# Shaping a minibinder against ferritin

The ferritin surface covered by this binder consisted of a set of strands, their neighboring loops, and a helical face rich in lysine and arginine. The binder, 78 residues long, laid its first helix across the strands and extended the following loop toward that helical face.

Target sequence: MSKVKVYRCRICGDPYIGVEPPTRCPFCGARTEYFVEAEDWSPDEFNVELSDISKRNLEAALELELDNAAFYDCAKNVADKAGDYYGLAKFKALMKVEREHASAISKFLKISRPELEKLTCNADSKANSKEGFQREDRAIKAYSKFRNEAVEARLKEFFGALVEIETDHLDLHAEDTE

Starting binder sequence: QDLLEKMSEFEIVEIVEAAAKMYRLENDLDDDEIDLSNEKDLEKVIKFLKKNNLIDPELYEAFMDNLGKIAEIYKKYQ

The two are predicted to dock like this:
């Protein structure tokens, strides 16, 4: 019988307990290759000496993630009010993932994660999925640039993982707006 | 012999922290809504592990019988 172990996601730092690493991090969406056994992990993975450009890029990424989390929180509430159970589940999960990205970025910046501000959004889930697609496309482009500009190997890895995750979100929205 | 005395304190903390994070995700709770130094909250996350077959029955009973001790161990790692 396989032994239950504690793993850590190297992208968000969150712990997971199971018999094997998940195919995707349930907290931040990172792929399975970013998991390590907890004994091989340290919070020092977030203790990176930041170049000026990477500090600015992480600050921009933080604002982007918080803004997207607030948008998905609004979209979640619109879906809930409309009785759209699929939209509710999708936008709630996306909101949680974006908020977890904000938490991970905050660890690199050595600050507390800022609270979400309220944002308005569209009146129905199809419109919110179209805006979600546009938001994820902008995130992919921003994080691809931040990855290329980073001199820190850890941040190249981090932004590369975010590109992968936001691409999964983009594809999800594309399917839902067909 | 107490099963908990054979485990490292680090191992105990990692298990309950993972349980809390997964429990919060499952129940739509924010990061500050489970306090592992509180025995009632600790009981919730340990029961979550049992429900999901994520803890051996003997270890489950040891954890449930020693909530106060585990809470004190957690406080040390704050």
């Amino acid at each position: 019988m396989s032994k239950v172990k504690v793993y850590r996601c190297r992208i968000c730092g969150d712990p997971y307990i199971g018999v094997e690493p998940p195919t995707r991090c349930p907290f931040c969406g990172a792929r399975t290759e970013y998991f390590v056994e907890a004994e091989d992990w340290s919070p020092d993975e977030f203790n990176v000496e930041l170049s000026d450009i990477s500090k600015r890029n992480l600050e921009a990424a933080l604002e982007l993630e918080l803004d997207n989390a607030a948008f998905y929180d609004c979209a979640k509430n619109v879906a809930d009010k409309a009785g759209d159970y699929y939209g509710l589940a999708k936008f709630k999960a996306l909101m949680k993932v974006e908020r977890e990205h904000a938490s991970a970025i905050s660890k690199f910046l050595k600050i507390s994660r800022p609270e979400l501000e309220k944002l308005t959004c569209n009146a129905d889930s199809k419109a919110n999925s179209k805006e979600g697609f546009q938001r994820e496309d902008r995130a992919i482009k921003a994080y691809s640039k931040f990855r290329n500009e980073a001199v820190e190997a850890r941040l190249k890895e981090f932004f590369g993982a975010l590109v992968e995750i936001e691409t999964d979100h983009l594809d999800l929205h594309a399917e839902d707006t067909e | 012999q107490d099963l908990l005395e054979k485990m490292s304190e680090f191992e105990i903390v990692e298990i309950v922290e993972a349980a809390a994070k997964m429990y919060r995700l499952e129940n739509d709770l924010d990061d500050d809504e489970i306090d592992l130094s509180n025995e009632k909250d600790l009981e919730k996350v340990i029961k979550f592990l049992k429900k999901n077959n994520l803890i051996d029955p003997e270890l489950y009973e040891a954890f449930m019988d020693n909530l106060g001790k585990i809470a004190e161990i957690y406080k040390k790692y704050q």

All structures and outcomes described here were computed, and none was measured in an experiment. Each candidate was made from the best design so far and compared with it.

## The rim and the acidic loop

N53D was predicted to leave the binder about as potent as the starting design. Asparagine and aspartate alike only grazed target V4 from this loop position, so the new charge probably had little to act on. The swap was not kept.

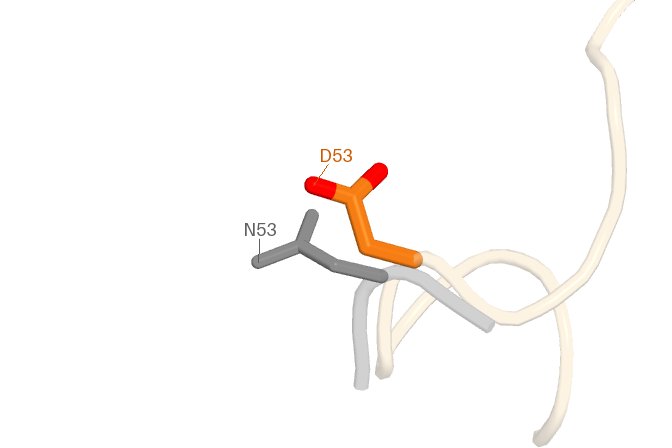
N53D, with no target residue near enough to draw; in the close-ups, old side chains are gray, new ones orange and target residues blue. These views use one predicted model apiece and draw its polar contacts as dashes; a bond that most other predictions lack is treated as absent in the text.

When D30E was assessed, the binder underperformed the starting design in predicted binding. Glutamate preserved this loop position's salt bridge with target R99, but in the first helix, binder E14 lost its packing on target V6, and binder A18 on target Y16. Accommodating the longer acid may have shifted the helix. D30 stayed.

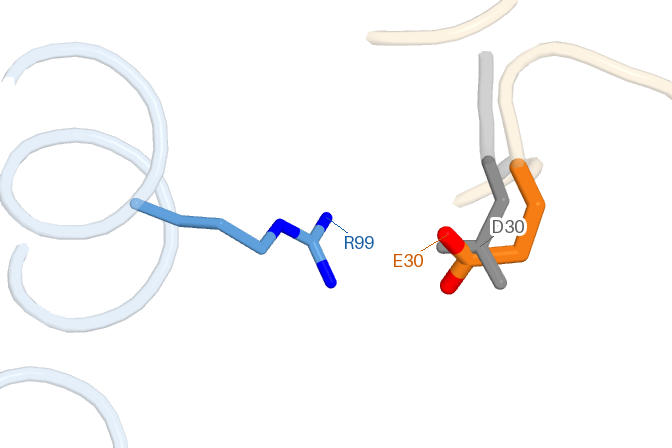
D30E beside target R99.

Benchmarked against the starting design, D28K+N53F ranked far lower for predicted binding. No reliable bound arrangement emerged. In the binder's loop, D28 had formed salt bridges with target K92 and K96, which a lysine would be expected to repel. That was a plausible cause, although the bulky phenylalanine near target V4 was not tested separately. Both swaps were dropped.

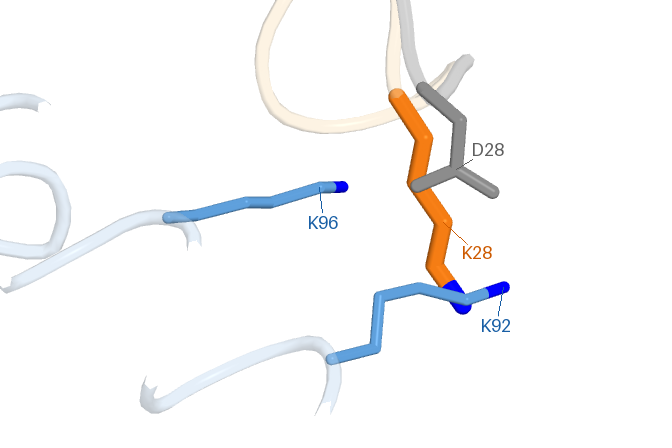
D28K, laid onto the earlier design's pose, with target K92 and K96.

With E72K, the binder was expected to bind about equally well. Neither residue made lasting contact with the target from the third helix, which probably explained the tolerance of a reversed charge. E72 remained.

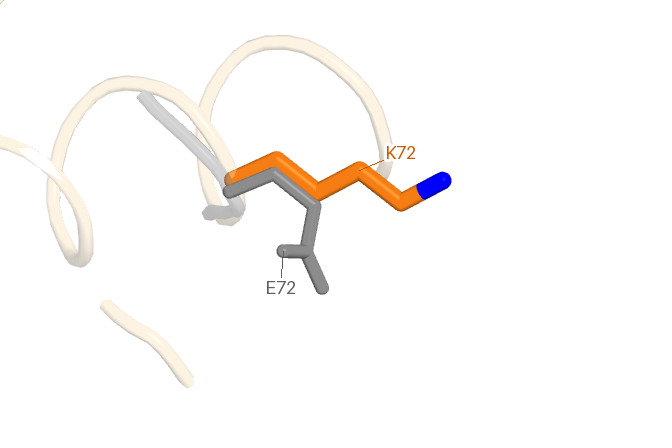
E72K, with no target residue near enough to draw.

## The first helix and an outlying loop

For A18L, predicted binding deteriorated sharply. The alanine in the first helix had nestled against target V6, P15, Y16 and I17, whereas the leucine variant could not be placed with confidence. The space was probably too tight for a larger side chain, and alanine was retained.

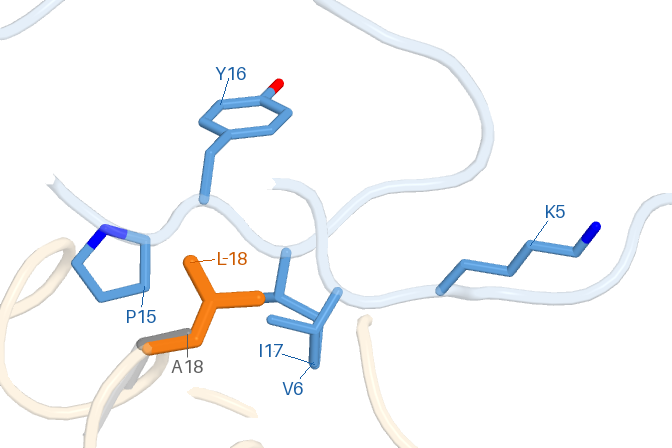
A18L, laid onto the earlier design's pose, with target K5, V6, P15, Y16 and I17.

D56S made the binder more potent in the predictions. The aspartate in this loop had no steady partner on the target, and serine merely brushed target M1, so the contacts did not explain the gain. This candidate became the best design so far.

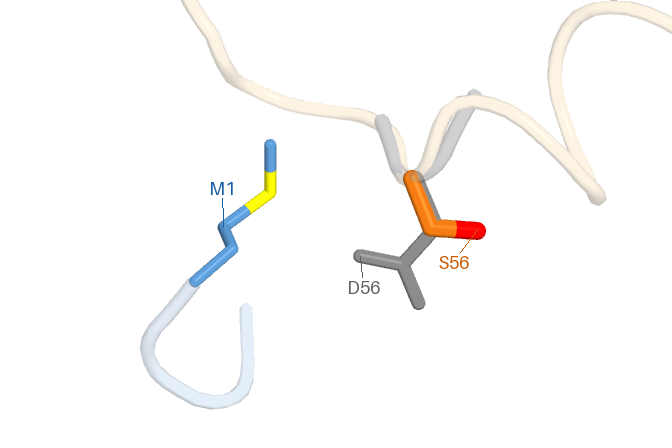
D56S beside target M1.

On assessment, L25H outperformed the best design so far in modelled binding. Near the end of the first helix, leucine had packed on target P26 and F27. Histidine lay against F27 and K96, added a hydrogen bond to the backbone of P26, and preserved the binder's backbone hydrogen bond to K96. A ring able both to pack and to hydrogen-bond apparently suited this partly polar site.

Elsewhere, binder F10 settled on target A38 and binder D30 gained a salt bridge with target R113, although binder D31 approached the like charge of target E100. L25H was carried forward with D56S.

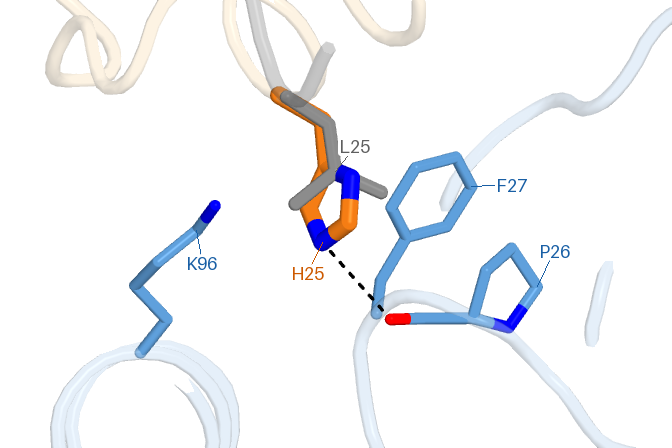
L25H with target P26, F27 and K96.

## Charged and polar contacts of the helix and loop

Against the best design so far, K21A ranked far lower for predicted binding. From the first helix, lysine had packed on target D14, P15 and F27 while forming salt bridges with D14 and E100. Alanine still touched P15 and F27 but could pair with neither acid, suggesting that the positive charge mattered. Binder F10 also left target A38, and binder D31 lost a hydrogen bond to target S103. The swap was rejected.

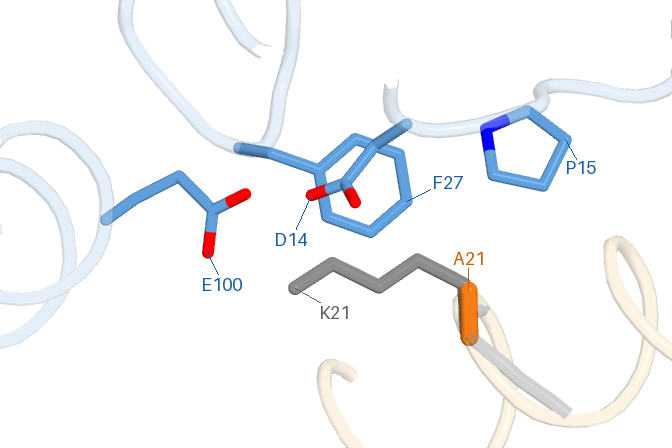
K21A with target D14, P15, F27 and E100.

With K21E+L49M, the binder was expected to bind far worse. The model found no dependable pose. Glutamate would have placed a negative charge between target D14 and E100, and the alanine result had already pointed to a need for lysine. Still, a contribution from replacing L49, which packed on target I17 from the second helix, could not be excluded. Neither swap was kept.

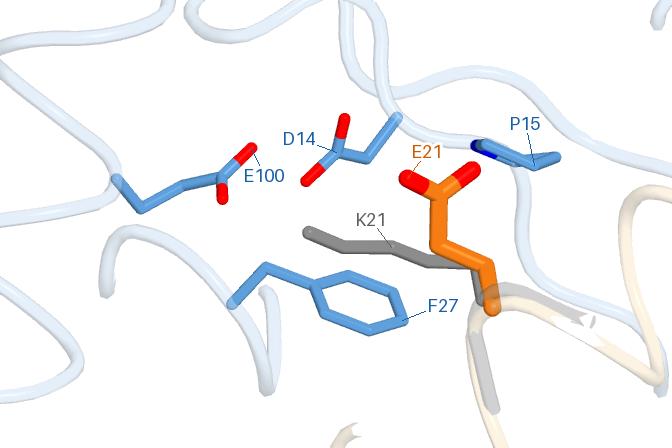
K21E with target D14, P15, F27 and E100.

The result for D28E was a steep fall in predicted binding. Aspartate had bridged target K92 and K96, but glutamate paired only with K92. Binder D30 also lost its salt bridge to target R113, and binder D31 its hydrogen bond to target S103. Since the charge was unchanged, the extra length had probably unsettled the loop. D28 stayed.

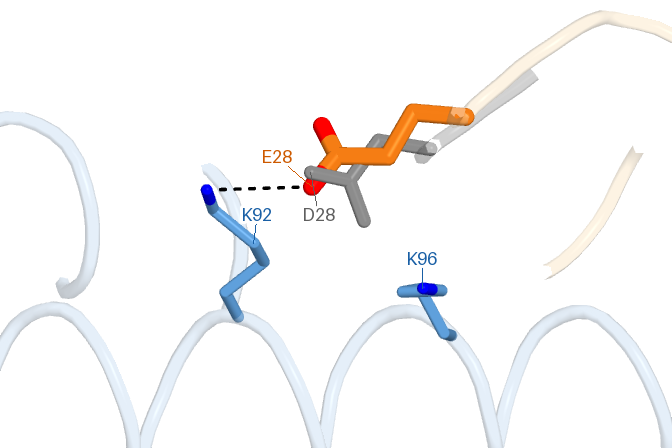
D28E with target K92 and K96.

H25W+D31T was predicted to leave potency about level with the best design so far. Tryptophan packed on target P26, F27, K96 and E100 and kept the backbone bond to K96, but lacked histidine's hydrogen bond to P26. Threonine gave up D31's links to target S103 and R113, along with its unfavorable proximity to E100. Gains and losses may have cancelled, and the pair was not adopted.

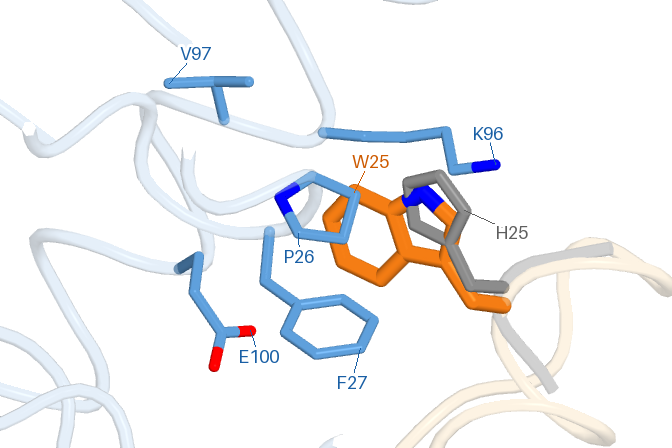
H25W with target P26, F27, K96, V97 and E100.

## The strand surface and the lysine pair

When A18I+M22I was assessed, it fell far short of the best design so far in predicted binding. No convincing complex emerged. Binder A18 and M22 had both rested on target Y16 and I17. Crowding at position 18 would agree with the leucine result, but replacing flexible methionine with branched isoleucine could also have hurt. Both swaps were discarded.

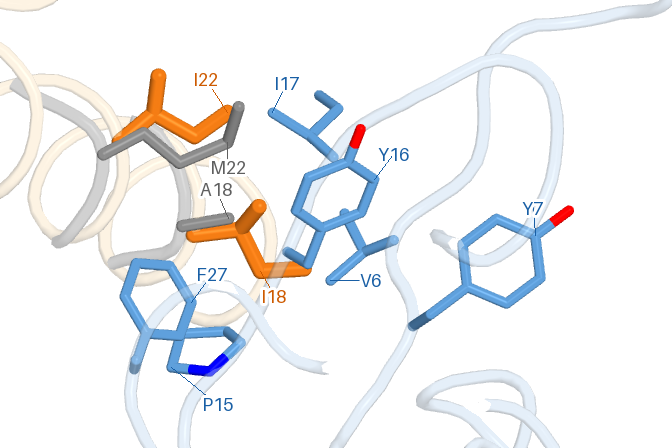
A18I+M22I, laid onto the earlier design's pose, with target V6, Y7, P15, Y16, I17 and F27.

Benchmarked against the best design so far, D28T+L54T ranked far lower for computed binding. Threonine at 28 only skimmed target K92, M95, K96 and R99, forming no salt bridge, and binder D31 lost its links to target S103 and R113. Threonine at loop position 54 still packed on target I17, as leucine had. The missing charge seemed the likelier cause, though the effects were not separated. The pair was dropped.

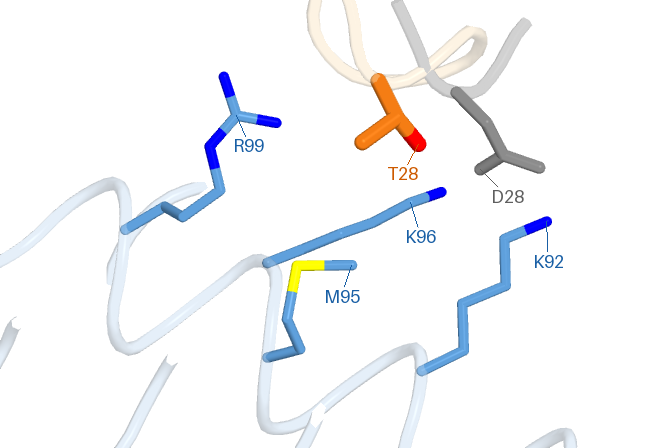
D28T with target K92, M95, K96 and R99.

With E17A+A20G in the first helix, the binder was expected to bind better. Alanine surrendered glutamate's salt bridge with target R8 and only lightly touched R8 and P15. Position 20 had no steady target contact before or after, and binder D31 lost its bonds to target S103 and R113. These contacts did not account for the improvement, and neither swap could be credited alone. Both entered the best design so far.

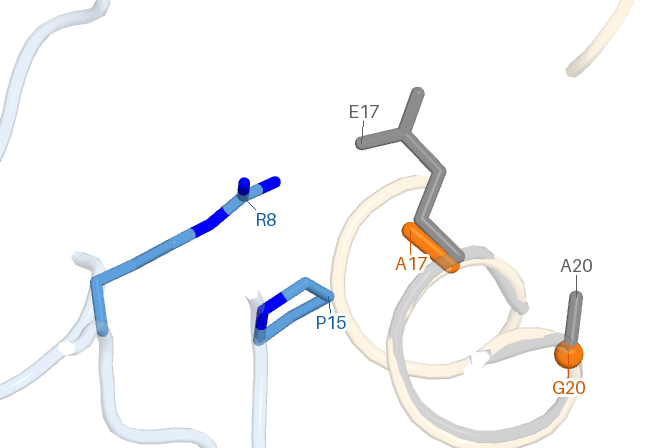
E17A+A20G with target R8 and P15.

For A18S, predicted binding worsened greatly. Serine still packed on target P15, Y16 and I17 but lost V6. Burying a hydroxyl in this snug, largely nonpolar site was probably costly. Together with the larger replacements, this suggested that the position needed to be both small and nonpolar. Alanine stayed.

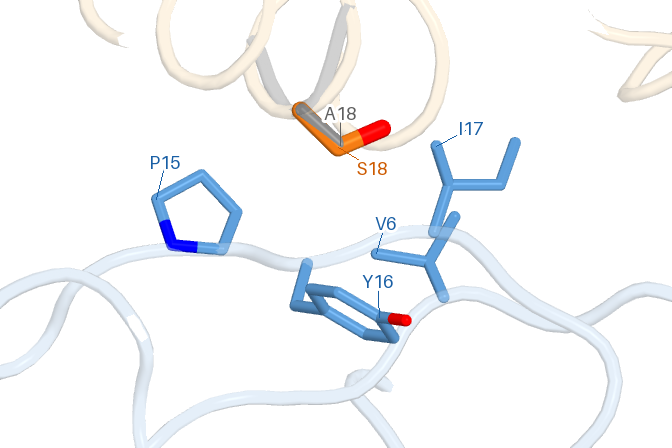
A18S with target V6, P15, Y16 and I17.

D28E, now made in the design carrying E17A+A20G, rendered the binder less potent in the predictions. This time glutamate paired with target K96 and let go of K92, while binder D30 lost its packing and salt bridge with target R99. In both backgrounds, the longer acid failed to hold the two lysines together. Aspartate was retained.

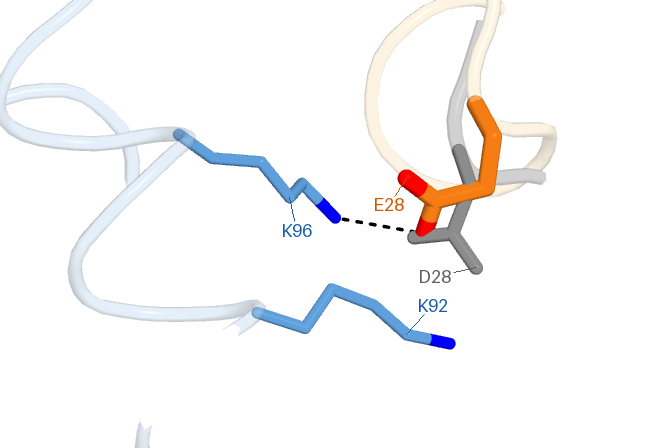
D28E with target K92 and K96.

## What the ferritin surface favored

The best design overall carried E17A+A20G+L25H+D56S. It ranked far above the starting design for predicted binding, with a confidently modelled interface.

Final binder sequence: QDLLEKMSEFEIVEIVAAAGKMYRHENDLDDDEIDLSNEKDLEKVIKFLKKNNLISPELYEAFMDNLGKIAEIYKKYQ

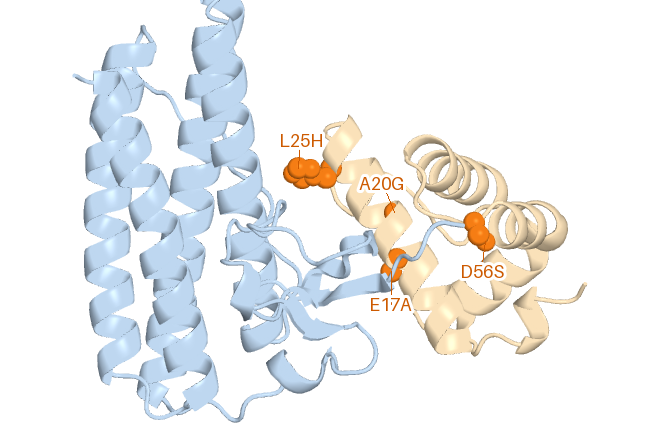
The final complex, with the target pale blue, the binder pale orange and side chains that differ from the start shown as orange spheres.

The predictions favored a first helix seated closely on the strands. Binder position 18 needed small, nonpolar alanine against target V6, P15, Y16 and I17, and position 21 needed lysine to reach target D14 and E100. At position 25, histidine was preferred to leucine beside target P26, F27 and K96, while tryptophan was tolerated in combination with D31T.

In the loop, the predictions favored short acids: binder D28 for target K92 and K96, and binder D30 for target R99 and R113. Supporting contacts, none tested in isolation, came from binder M22, L49 and L54 on target I17, binder F10 on target A38 and E39, and binder E14 with target R8. Binder E17's salt bridge appeared dispensable.

The changes to avoid, according to the predictions, were bulk or polarity at binder position 18, loss of the positive charge at 21, longer acids at 28 or 30, and probably any loss of the negative charge at 28.